A phenylalanine projects from a helix of mitochondrial nucleoside diphosphate kinase (Sarcopterygii), forming a nonpolar knob at a site otherwise rich in charged residues. A 66-residue minibinder was edited against this site. All structures and binding outcomes described here came from computational prediction, not from measurement.

Target: MGSLFGRVAALRALLCGPRFQCLLVRPSSGGPPWPQERTLVAVKPDGVQRRLVGTVIQRFERRGFKLVGMKMLQAPESILAEHYRDLQRKPFYPALISYMSSGPVVAMVWEGPNVVHISRAMIGHTDSTEAAPGTIRGDFSVHISRNVIHASDSVDGAQREIELWFQSSELLNWADGGHHSSCYPA

Starting binder: QMSYEEYYKLFKEKVKKYDSIDDAYKFMKEFAKEYKKENGDGSYNEIKIKFLLYMIDYFFDNGKFQ

At the start, binder I21, Y25, L52, M55 and I56 surrounded that phenylalanine, target F92. Binder helix 3 also reached target Y99 and N147.

## Step 1: positions 8 and 21

Y to L at position 8 and I to R at position 21 gave a predicted loss. Binder Y8, in helix 1, had hydrogen-bonded to target N147, and I21, in helix 2, had rested against target K90 and F92. Leucine cannot make that bond, and arginine may be unwelcome beside a lysine. The variant could not be placed reliably, so these explanations were tentative. Neither edit was kept.

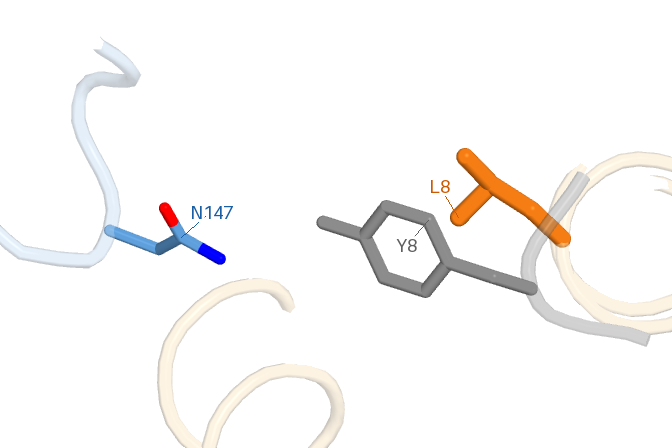
Y to L at position 8 near target N147, with the variant overlaid on the earlier pose (old side chain gray, new orange, target residues blue). In every panel, a dashed line is a polar contact in that particular model; the text follows the consensus of the predictions, so the two can differ.

## Step 2: positions 43 and 60

With S to N at position 43 and F to R at position 60, the design ranked higher, and both edits were carried forward. Loop position 43 made no lasting contact either way. In helix 3, F60 had lain against target D153, whereas R60 formed a salt bridge with target D86 as the binder repositioned. A cation plausibly suited this acidic patch better than a ring.

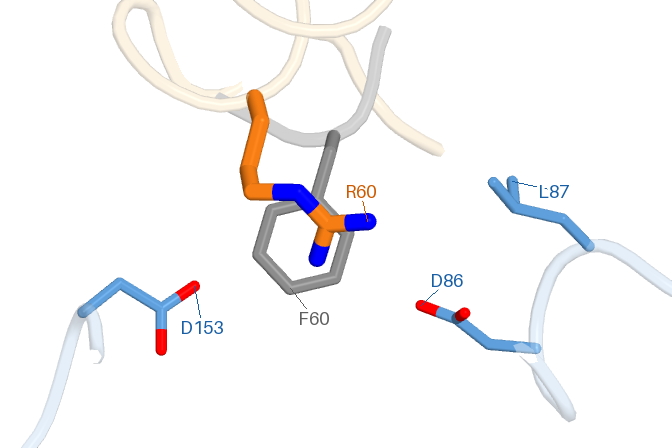
F to R at position 60, with target D86, L87 and D153.

## Step 3: positions 12 and 53

K to A at position 12 and L to M at position 53 left the prediction essentially unchanged. Position 12, in helix 1, stayed clear of the target. In helix 3, methionine retained target Y99 and exchanged N147 for L96. Binder D57 gained a salt bridge to target K44 while R60 lost its own, so the changes may have cancelled. The best design so far stood.

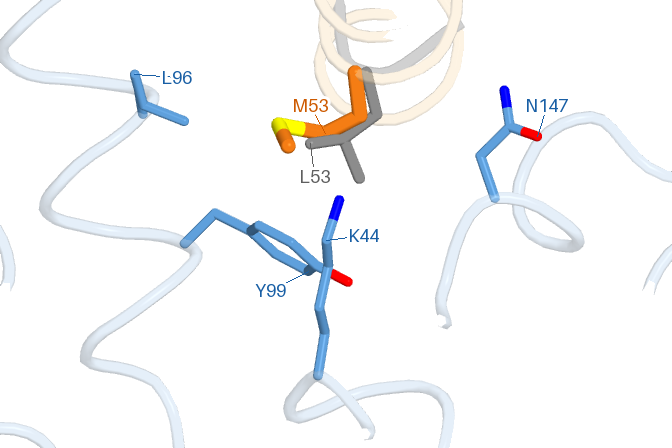
L to M at position 53, with target K44, L96, Y99 and N147.

## Step 4: positions 49 and 65

The predicted effect of I to F at position 49 and F to Y at position 65 was negative. Position 49, in helix 3, still met target Y99, and loop position 65 still met target D86 and L87. However, binder I56 lost target L87 and R60 lost its salt bridge, suggesting that the added bulk disturbed neighbouring contacts. The pair was dropped.

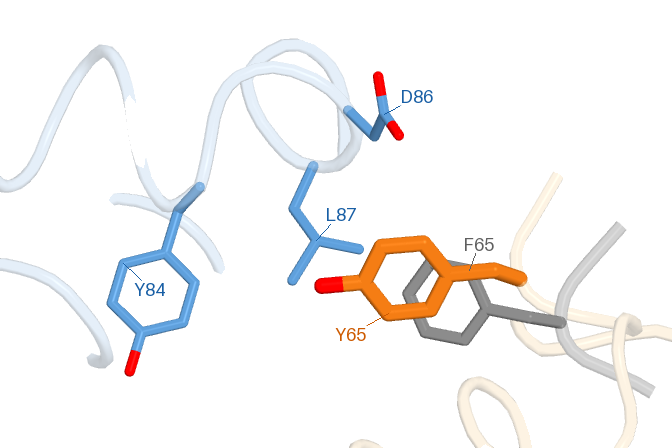
F to Y at position 65, with target Y84, D86 and L87.

## Step 5: positions 12 and 65

K to A at position 12, this time with F to L at position 65, produced a predicted gain, and both were retained. A12 again had no persistent partner. L65 held on to target L87 but no longer touched D86, so leucine may have supplied nonpolar contact without crowding the aspartate. A contribution from A12 could not be excluded.

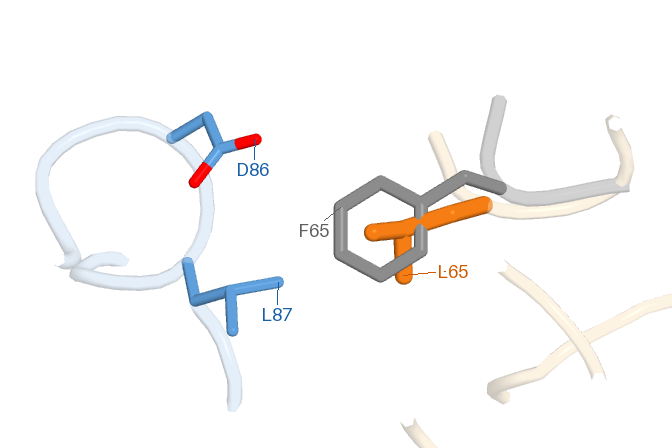
F to L at position 65, with target D86 and L87.

## Step 6: positions 46 and 54

E to K at position 46 and Y to F at position 54 ranked higher and entered the best design so far. Both lay in helix 3. Binder E46 had sat near the similarly charged target D46, and lysine probably relieved that repulsion, although it found no stable partner. Removing the hydroxyl at position 54 traded a hydrogen bond to target D127 for packing against T126 and H143.

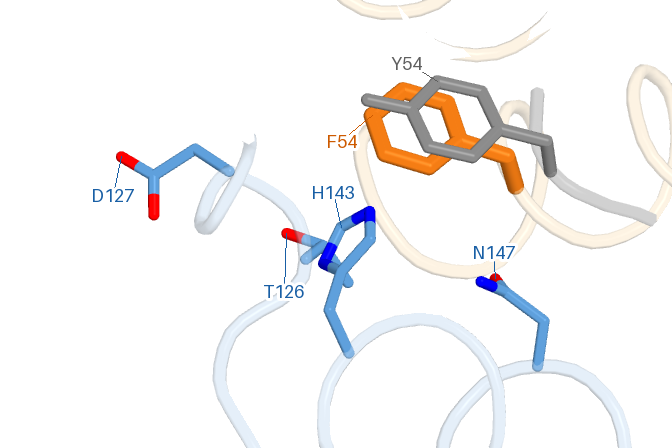
Y to F at position 54, with target T126, D127, H143 and N147.

## Step 7: positions 58 and 65

Y to E at position 58 and L to R at position 65 brought a large predicted loss and were discarded. Binder Y58, in helix 3, had grazed target T126. E58 instead paired with target R146, while R65 left L87 to pair with D86 and D153. The binder moved, and its Y8 lost the hydrogen bond to target N147. The new salt bridges apparently did not make up for what was displaced.

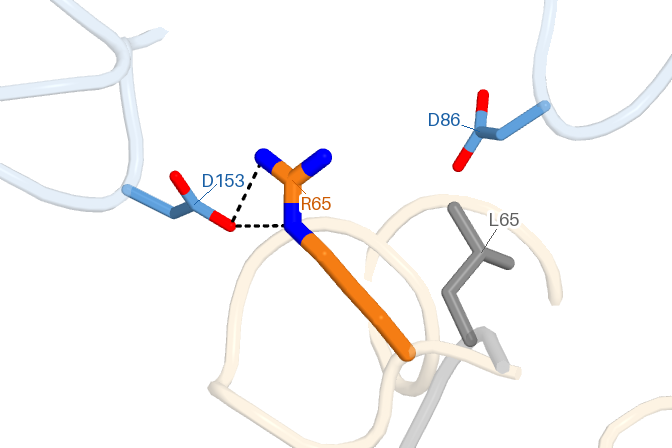
L to R at position 65, with target D86 and D153 and the old binder overlaid on the new pose.

## Step 8: positions 5 and 50

For E to D at position 5 and K to D at position 50, the predicted effect was positive, and both were adopted. Binder D5, in helix 1, just brushed target V142. In helix 3, replacing K50 removed a positive charge beside target R50, and binder D57 gained a salt bridge to target R137. Either may have helped, but the picture was mixed: binder D50 now lay near target D46, and binder K46 near target R50.

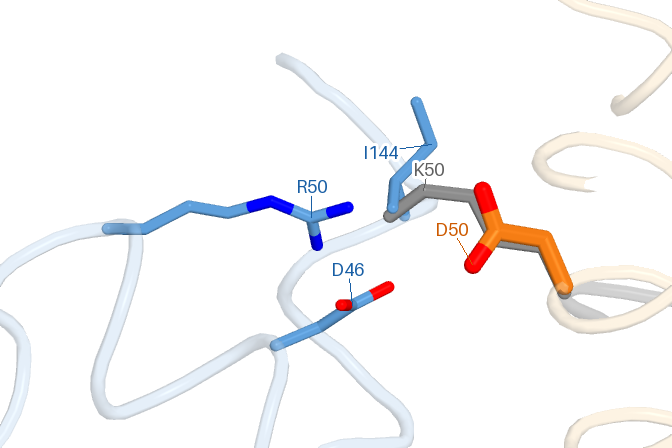
K to D at binder position 50, with target D46, R50 and I144.

## Step 9: positions 13 and 53

The variant with E to K at position 13 and L to I at position 53 ranked lower and was set aside. Position 13, in helix 1, gave up a faint contact with target T129. Isoleucine kept target Y99 but lost N147, binder D57 switched from target R137 to K44, and R60 parted from D86. Branching close to the backbone may have altered how helix 3 sat.

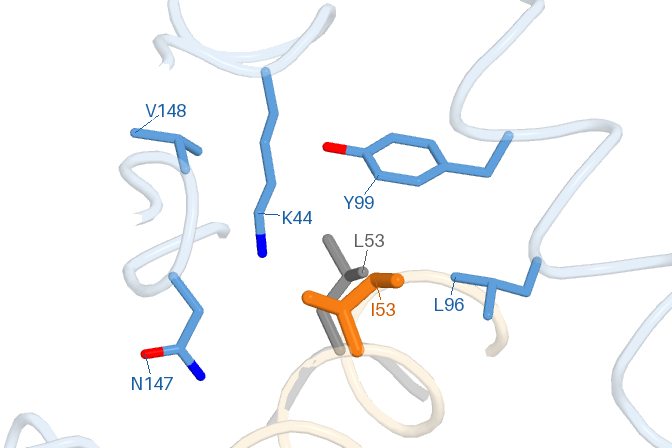
L to I at position 53, with target K44, L96, Y99, N147 and V148.

## Step 10: positions 46 and 65

K to E at position 46 and L to F at position 65 restored two starting residues, at a large predicted loss. Binder 46 no longer approached target R50, and F65 touched target L87 as leucine had, so the contacts did not explain the drop. It did agree with steps 5 and 6, and K46 and L65 stayed.

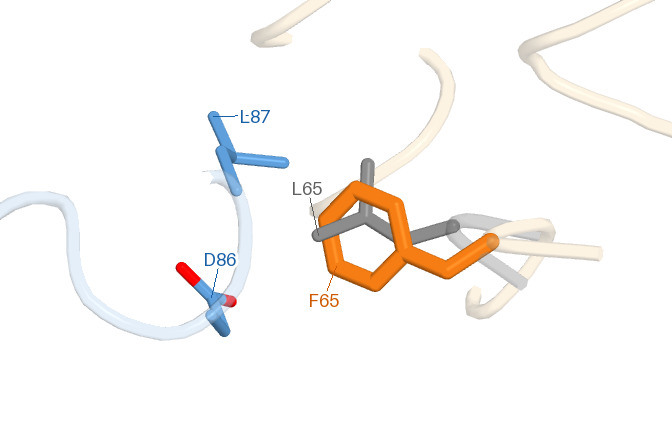
L to F at position 65, with target D86 and L87.

## Step 11: positions 22 and 65

D to W at position 22 with L to R at position 65 ranked far lower. In helix 2, binder D22 had formed a salt bridge with target K90, whereas tryptophan merely leaned on K90 and P91. R65 lost target L87 and found no replacement. Giving up a charge pair and a nonpolar contact together was the likely cost, and neither edit was kept.

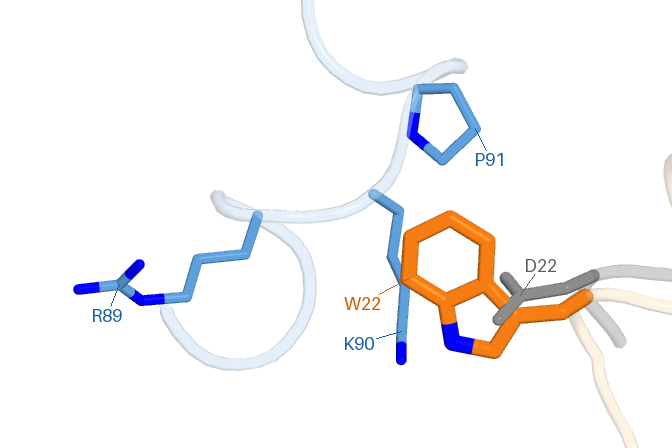
D to W at position 22, with target R89, K90 and P91.

## Step 12: positions 46 and 54

A large predicted loss followed K to D at position 46 and F to K at position 54. Binder D46 lay near target D46, probably renewing the repulsion. F54 had by then only skimmed target T126 and N147, and lysine kept just the light touch on N147, placing a charge where a ring had been. Both edits were rejected.

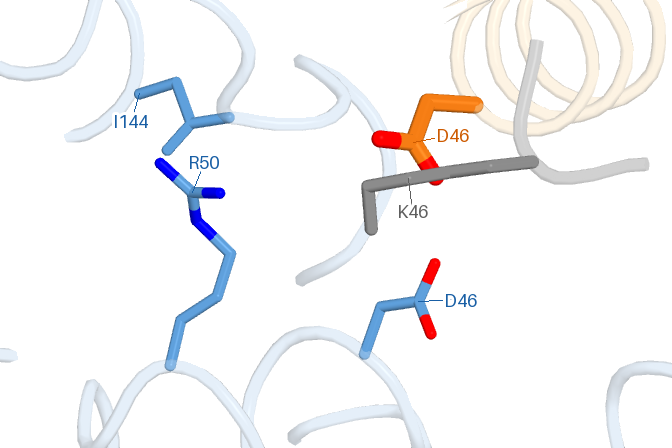
K to D at binder position 46, with target D46, R50 and I144.

## Step 13: positions 46 and 65

Combining K to D at position 46 with L to Q at position 65 had a negative predicted effect. Here the aspartate made no consistent contact, and glutamine still reached target L87, though as a more polar partner. Binder R60 lost target D86 and lay near target R120, an exchange of attraction for repulsion that may explain the result. The best design so far was unchanged.

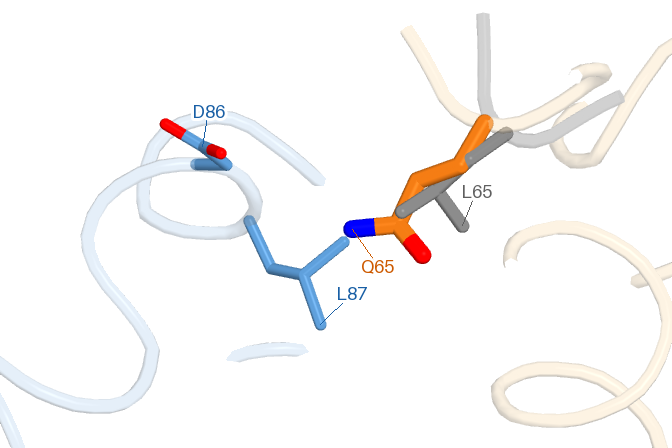
L to Q at position 65, with target D86 and L87.

## Step 14: positions 13 and 57

With E to D at position 13 and D to H at position 57, the design ranked far lower, and neither was retained. Position 13 lost only its marginal contact with target T129. Binder D57, in helix 3, had bridged to target R137 and made a backbone hydrogen bond with T126. Histidine instead hydrogen-bonded to target K44 and the R146 backbone and touched N147. Losing the negative charge in this basic pocket was the likelier cause.

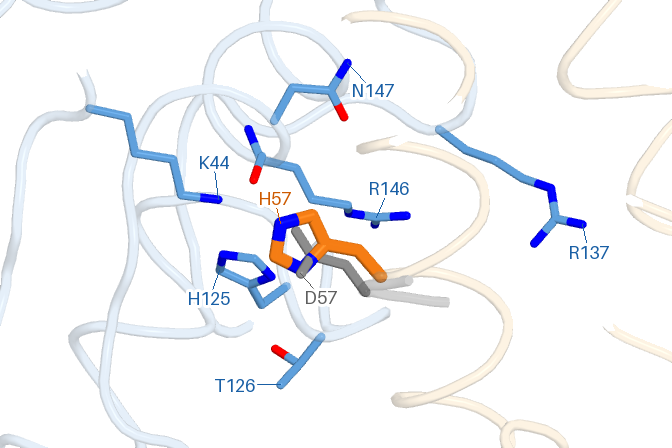
D to H at position 57, with target K44, H125, T126, R137, R146 and N147.

## Step 15: positions 56 and 60

I to V at position 56 and R to S at position 60 resulted in a predicted loss and were not adopted. The shorter valine retained target L87 and F92 but fell short of L96. Serine replaced the salt bridge to target D86 with a hydrogen bond to D153, which binder D61 also approached, acid beside acid. Both positions seemed to need their reach.

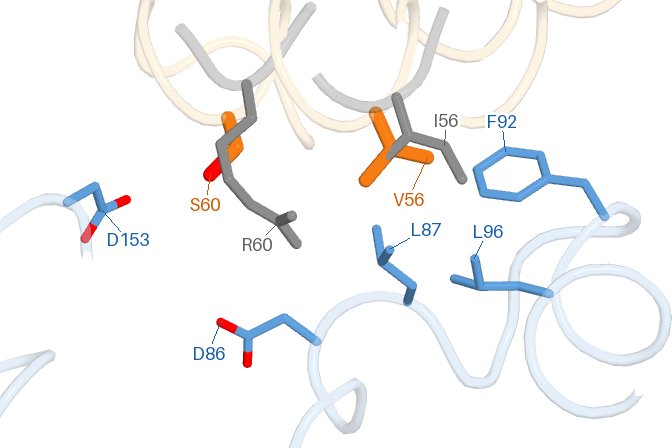
I to V at position 56 and R to S at position 60, with target D86, L87, F92, L96 and D153.

## The final design

The best design overall came from step 8 and carried D5, A12, N43, K46, D50, F54, R60 and L65. It ranked far higher than the start, with a confidently predicted interface.

Final binder: QMSYDEYYKLFAEKVKKYDSIDDAYKFMKEFAKEYKKENGDGNYNKIKIDFLLFMIDYFRDNGKLQ

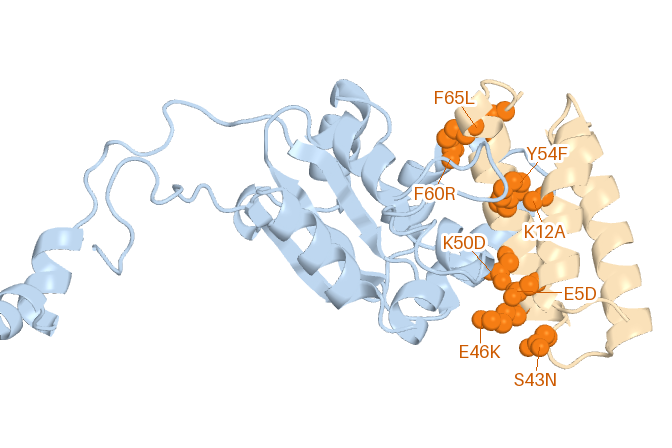
The final complex, with the target pale blue, the binder pale orange and side chains that differ from the start as orange spheres.

The predictions favored a nonpolar core over target L87, F92, L96 and Y99, supplied by binder I21, Y25, I49, L52, L53, M55 and I56, with leucine at 65 against target L87. Around it, they favored binder acids at 22, 57 and 61 facing target K90, R137 and R120, arginine at 60 facing target D86, and tyrosine at 8 bonding to target N147. Binder K46, D50 and F54 belonged to the preferred combination, although their contacts explained this less well.

Because edits came in pairs, no single effect was isolated. The pattern nevertheless argued against acids at binder position 46, aromatic or polar residues at 65, shorter side chains at 56 and 60, and giving up the negative charge at 22 or 57.